# Reviewing a minibinder against an Adhaeribacter Knr4/Smi1-like protein

The binder covers a patch of the Adhaeribacter Knr4/Smi1-like domain-containing protein where a helix offers phenylalanine and methionine side chains, flanked by polar and charged residues from loops and a neighbouring helix. All structures and binding outcomes here are computed predictions, not measurements.

Target sequence: MVCLLLEMNKIIDEIIALQKQYPQLIKTFPLVNSRMVKFVEEFLSIKLDEQLLEIYNYSNGLSFLQYALVGINNKQMGSLLDLNQAVPDEMYTHDGNRYLTFMSDGGGYYSYLDNPQEINHPVYIYNDESFKHKLIAPSIKEFFEYFLKRIPYVLENHLKNGEYLSIDDEEIIPSDL

Starting binder, 63 residues forming two helices joined by a loop: MIEKMLESIIKQADWLAELTPKGFKLMDELGLTKEEVEFFIEVIIRRAKKLEKNVEKYFKSKQ

A model of the two together, with the target as the first chain:
């Protein structure tokens, strides 16, 4: 049993458990065929992160209340083609490697730095007003571990109060420094 | 800020003009279905609407 595959299986199991607990707030979508994945990779001139692909093997996009993992070609959640330039944009690169955006919450964007020499791609949060990327996790796996740990608080608050809290609000994200 | 807005508009227009035909040619080469092609058309439409919105924002900022 490969350690990496086991750890992504745990993330998928947690998503399944959360969907059973919050069925009206978490949406999954039918899978796409490999031709669409190949199309998106070739059109954007990228190789998708392998940990992210494991999530797409479970669902073609995911919704956690306001948080949207866009799909490969999902009509409801949008797609990687909606969030990313087909040609590298100097504003959205670091040392010649592009940021590939995969998730949004309406005000913030979550991207990874697509360095083909690395197995693990760091994840950044990005605000389109400041044009700054802030490192938040060393990999897709660790980003989802962080996200899934905090999202139940957001979902429960919404059910009780009708609010749309952010996972990066001070109440959700520790302000240790 | 205004310089970045104009640069963004130009790049979005370039995307629509240059990459859309390449996308359709790639779709044909890969044998995508009608529904999959319609998805790409929907992306084009959403990108065009974003371009329109950014052009409006740009001219408002110039007054």
């Amino acid at each position: 049993m490969v350690c990496l595959l086991l750890e992504m299986n745990k993330i998928i199991d947690e998503i399944i458990a959360l969907q059973k607990q919050y069925p009206q707030l978490i949406k999954t979508f039918p899978l796409v065929n490999s031709r669409m994945v190949k199309f998106v990779e070739e059109f954007l001139s990228i190789k998708l992160d392998e940990q992210l692909l494991e999530i797409y093997n479970y669902s073609n996009g995911l919704s956690f209340l306001q948080y949207a993992l866009v799909g490969i070609n999902n009509k409801q959640m949008g797609s990687l083609l909606d969030l990313n330039q087909a040609v590298p944009d100097e504003m959205y690169t670091h040392d010649g490697n592009r940021y590939l955006t995969f998730m949004s919450d309406g005000g913030g964007y979550y991207s990874y730095l697509d360095n083909p020499q690395e197995i693990n791609h760091p994840v950044y949060i990005y605000n389109d007003e400041s044009f700054k990327h802030k490192l938040i996790a060393p990999s897709i796996k660790e980003f989802f571990e962080y996200f899934l740990k905090r999202i139940p608080y957001v979902l429960e608050n919404h059910l009780k109060n009708g609010e749309y809290l952010s996972i990066d609000d001070e109440e959700i994200i520790p302000s240790d420094l | 800020m205004i310089e970045k807005m104009l640069e963004s508009i130009i790049k979005q227009a370039d995307w629509l003009a240059e990459l859309t035909p390449k996308g359709f040619k790639l779709m044909d080469e890969l044998g995508l279905t009608k529904e999959e092609v319609e998805f790409f058309i929907e992306v084009i439409i959403r990108r065009a609407k974003k371009l329109e919105k950014n052009v409006e924002k740009y001219f408002k900022s110039k007054q």

## K4R/E36K/E42K/R47G

This mutant is expected to hurt binding badly. In the starting binder, K4 rests on target F131, E36 forms a salt bridge with target R35, E42 grazes target K75, and R47 hydrogen-bonds to the target backbone. The mutant has no reliable bound position. Placing lysines near positive target residues may contribute, as may a helix-weakening glycine.

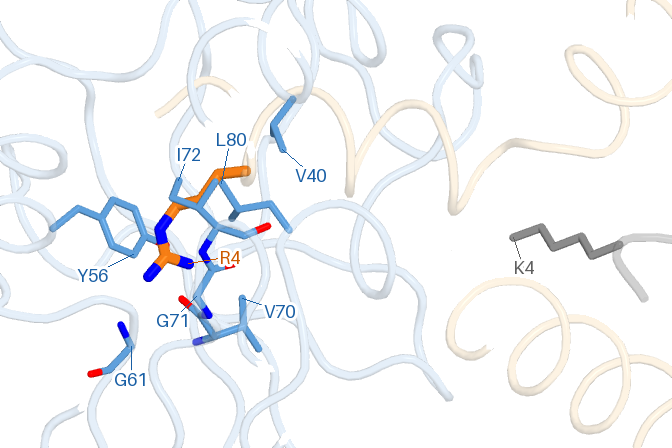
K4R overlaid on the earlier pose, with the old side chain gray, the new one orange and target residues, including Y56, I72 and L80, blue. In every panel, a dashed line is a polar contact in that particular model; the description keeps to bonds found in a majority of the models.

## M27W/G31Y

A large loss of binding is predicted for this pair. Binder M27, in the first helix, lies against target F39, while loop residue G31 just reaches target R35. The new contacts are uncertain. The added rings could crowd the interface or distort the turn.

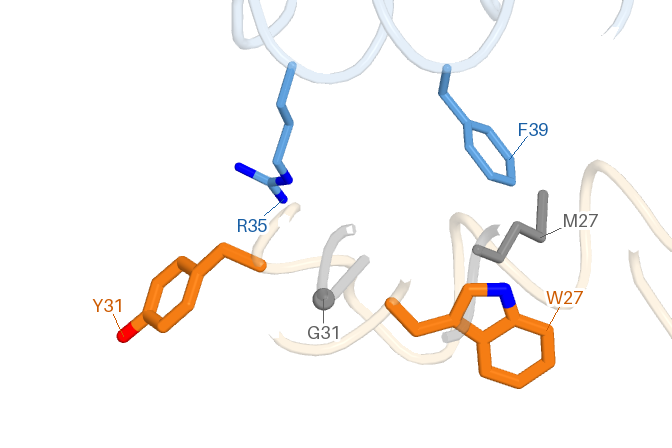
G31Y and M27W with target R35 and F39.

## L19F

L19F is expected to make little difference. The leucine, in the binder's first helix, contacts target F43 and A86; phenylalanine keeps both and adds target V87. There appears to be room for a ring, but no reward for it.

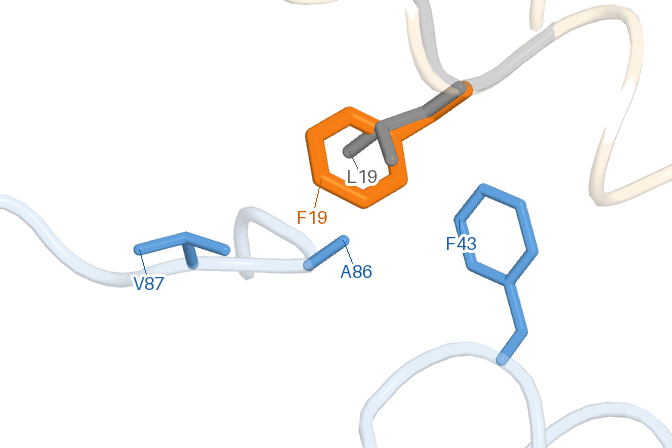
L19F with target F43, A86 and V87.

## W15Y

This swap is expected to help, and it becomes the current lead. In the binder's first helix, tryptophan sits on target F43 and A86, whereas tyrosine lies along target A86, V87 and P88. The smaller ring may fit this loop better, with its hydroxyl available to polar neighbours. The gain comes even though binder E36 loses a hydrogen bond to target N33 and binder E29 approaches the like-charged target E42.

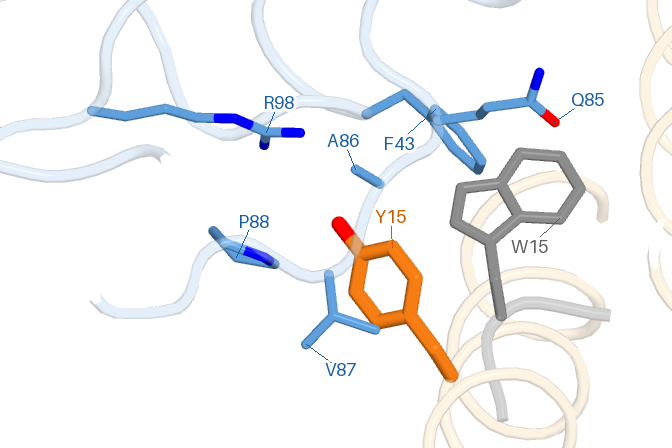
W15Y with target F43, A86, V87, P88 and R98.

## F40W/R47M

Together these second-helix swaps are expected to help greatly, and both are carried forward. Binder W40 meets target F39 and F43 as the phenylalanine did, probably covering them more fully with its broader ring. Binder M47 keeps the arginine's packing on target Q85 but gives up its hydrogen bond to the backbone of target L81. This mutant cannot divide the credit between them.

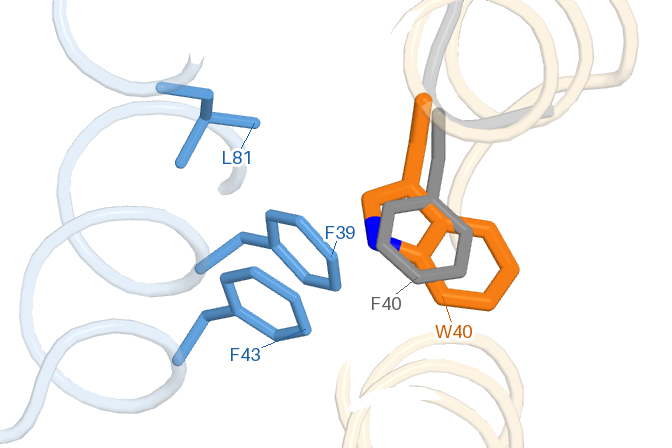
F40W with target F39, F43 and L81.

## L19M

Predicted binding stays about level with L19M, so the current lead stands. Either side chain rests on target F43, although binder Y15 loses contact with target A86 and a hydrogen bond to target R98. As with phenylalanine, the position seems tolerant of different hydrophobic shapes.

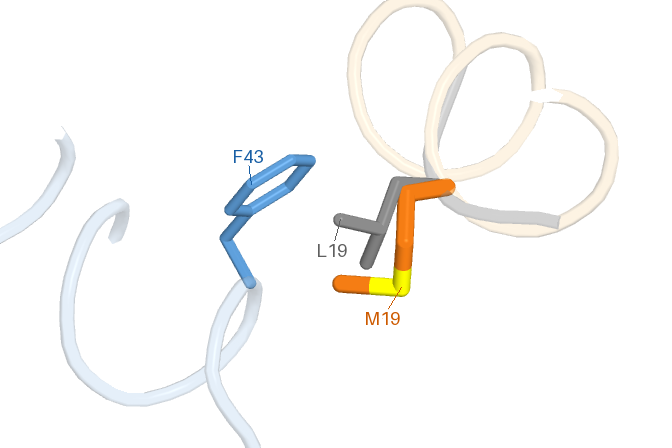
L19M beside target F43.

## K25R/T33S/E36D/W40F

This combination is expected to hurt considerably. The shorter binder D36 stays on target M36 and hydrogen-bonds to target N73, but loses the salt bridge to target R35. Binder F40 still meets target F39 and F43, with a smaller ring. Binder positions 25 and 33 have little target contact before or after, so the missing salt bridge and reduced aromatic cover are the likelier causes.

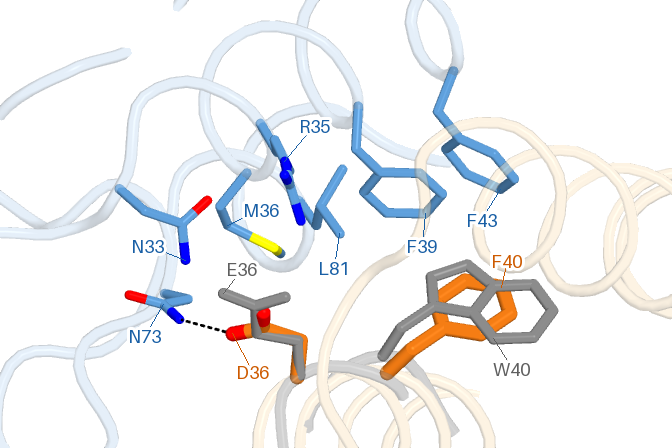
E36D and W40F with target R35, M36, F39, F43 and N73.

## G31A/T33A/E36K/F39I

The prediction is that these swaps hurt severely. In the current lead, binder G31 and T33 skim target R35, E36 pairs with it, and F39 lies against target M36, N73 and S79. No dependable pose emerges for the mutant. Charge reversal opposite the arginine is again a suspect, though losing the ring or the loop glycine could also matter.

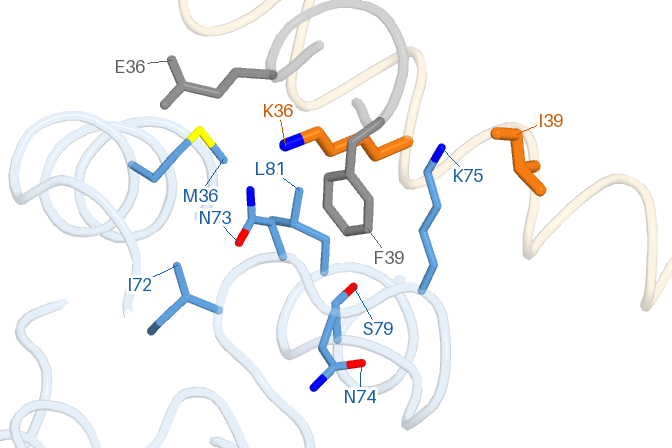
F39I and E36K overlaid on the earlier pose, with target M36, N73, K75 and S79.

## K22H/M27L

Binding is expected to suffer heavily here. Binder K22, in the first helix, lies across target F43 and hydrogen-bonds to target S45 and the backbone of target E42 and F43. Binder M27 only brushes target F39. The mutant cannot be placed with confidence, and histidine's inability to match lysine's reach is a plausible reason.

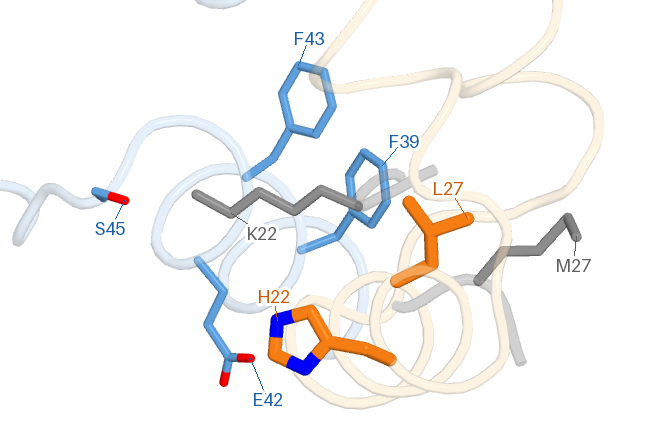
K22H and M27L overlaid on the earlier pose, with target F39, E42, F43 and S45.

## K22S

On its own, K22S is expected to hurt badly, which singles out this binder lysine as important. The bound position again becomes uncertain. Lysine probably suits the site because its long chain covers target F43 while its positive tip reaches backbone carbonyls at the end of the target helix. Serine is too short for either job.

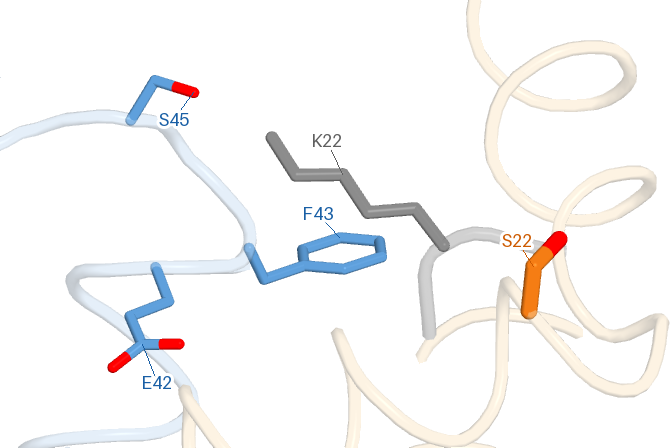
K22S overlaid on the earlier pose, with target E42, F43 and S45.

## L19M/K25R/M27A/K57A

This set is expected to help, and it becomes the current lead. Binder M19 stays on target F43, A27 grazes target F39 as methionine did, and positions 25 and 57 make no lasting target contact. Binder F39 gains target K75, while binder Y15 lets go of target A86 and R98, and binder L32 of target R35. These contacts do not explain the gain, and L19M alone was neutral. Alanine's preference for helices might contribute.

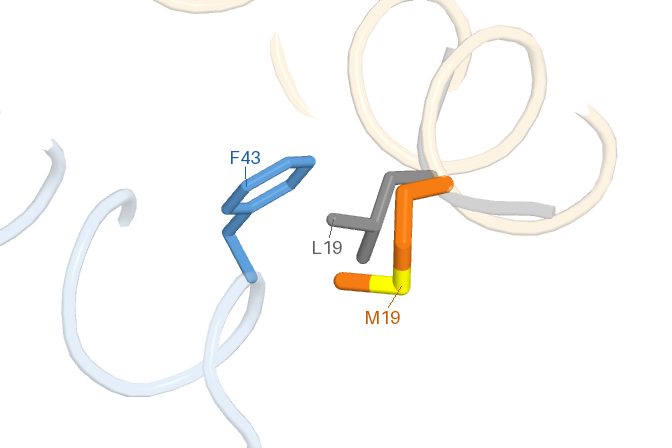
L19M beside target F43.

## K22Q/R46Y

These two swaps are expected to hurt a great deal. They remove binder K22, with its hydrogen bonds at the end of the target helix, and binder R46, which forms a salt bridge with target D82. No trustworthy pose results. Glutamine can donate hydrogen bonds but lacks lysine's charge and length, so this fits the other failures at 22, leaving the cost of R46Y unknown.

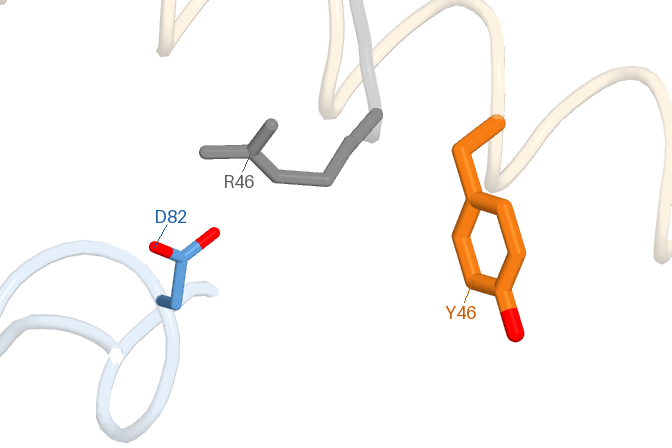
R46Y overlaid on the earlier pose, with target D82.

## L32V

Small as it is, this swap is expected to hurt sharply. From the binder's loop, leucine reaches target M36 and F39; valine reaches only M36. Binder E36 also stops packing against target R35, and new contacts with target N73 and L81 do not compensate. Leucine's extra length probably seals the edge of the hydrophobic patch.

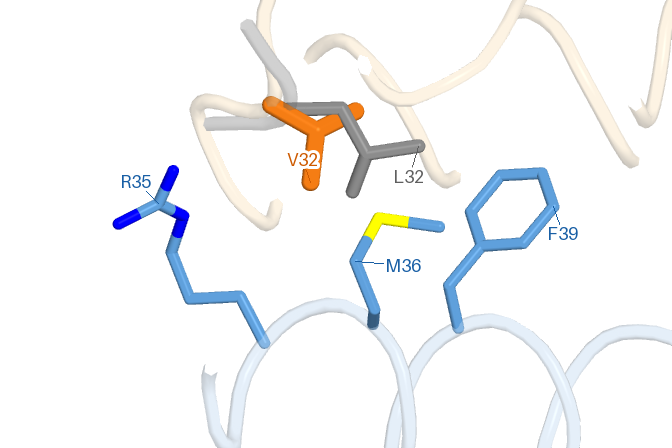
L32V with target R35, M36 and F39.

## E36H/F39H

A steep fall in predicted binding follows this pair. Binder E36 supplies the salt bridge to target R35, and binder F39 lies against target N73, K75 and S79. The histidines' contacts cannot be assigned reliably. They remove a negative charge and make a ring more polar, and either change could be responsible.

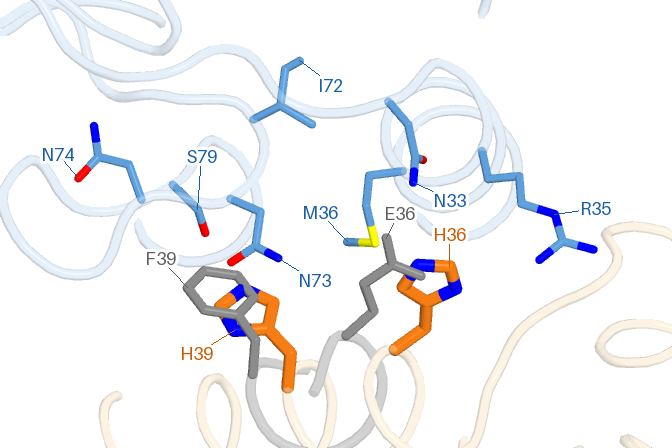
F39H and E36H with target R35, M36, N73 and S79.

## M19L/V43I/I44L/M47F

This mutant is expected to hurt, though less drastically. Binder L19 keeps target F43, and F47 keeps target Q85. Binder I43 retains target L81, adding target D82 and a backbone hydrogen bond with target Q85, while L44 loses a faint touch on target F43. Binder E42 gains a salt bridge to target K75. The added contacts leave the decline unexplained, although bulkier side chains may fit this stretch less well.

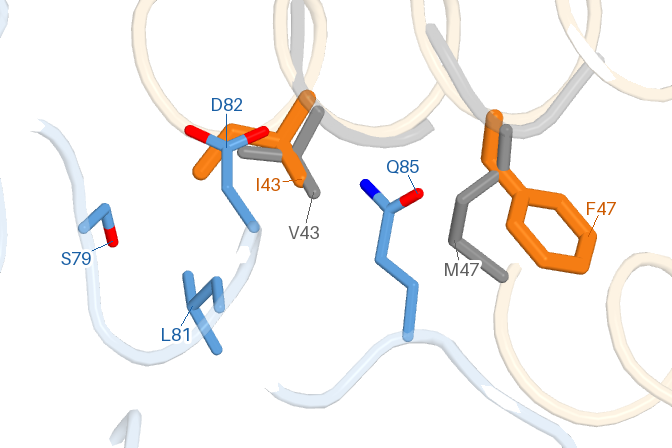
V43I and M47F with target L81, D82 and Q85.

## K11R/L30F

No real change in binding is expected, and neither swap is kept. Binder position 11 skims target V87 and D89 with either side chain. Binder F30 keeps leucine's contacts with target K38 and F39 and adds target E42, while binder E29 moves away from that glutamate. These first-helix positions appear to accept the larger residues without benefit.

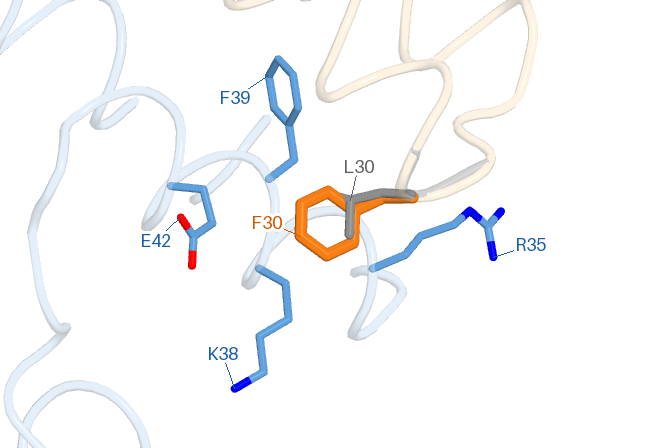
L30F with target R35, K38, F39 and E42.

## The best design

The best design carries W15Y/L19M/K25R/M27A/F40W/R47M/K57A. It is predicted to bind far better than the start, with a confidently modelled interface.

Final sequence: MIEKMLESIIKQADYLAEMTPKGFRLADELGLTKEEVEFWIEVIIRMAKKLEKNVEAYFKSKQ

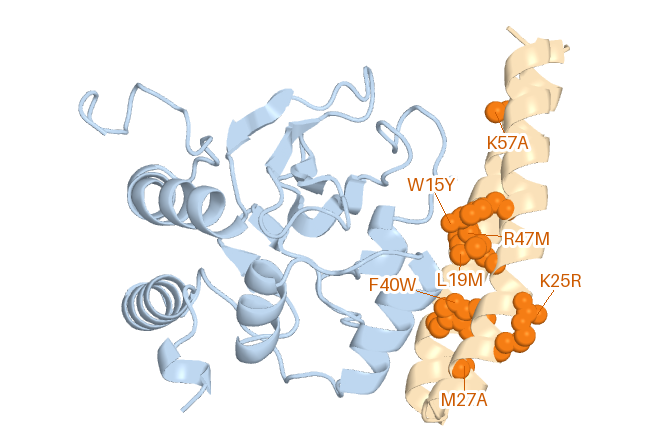
The whole final complex, with the target pale blue, the binder pale orange and side chains that differ from the start as orange spheres.

## What this target wants

The predictions favor hydrophobic cover over target M36, F39 and F43, supplied by binder L26, L30, L32 and W40, with leucine, methionine or phenylalanine at binder 19. Binder Y15 suits the target loop at V87 and P88. Along the second helix, the favored design places binder F39 by target N73, K75 and S79, V43 on target L81 and M47 on target Q85.

Around that core, they favor lysine at binder 22 for the end of the target helix, glutamate at binder 36 for target R35, and arginine at binder 46 for target D82. The evidence is most direct for binder Y15, K22 and L32, each tested by a single swap; support for the W40, M47, E36, F39 and R46 choices comes from combined swaps.

Avoid shortening binder 22 or 32, and be wary of removing the charge or reach at 36 or adding large rings at 27 and 31 together. Extra contacts alone do not reliably improve predicted binding.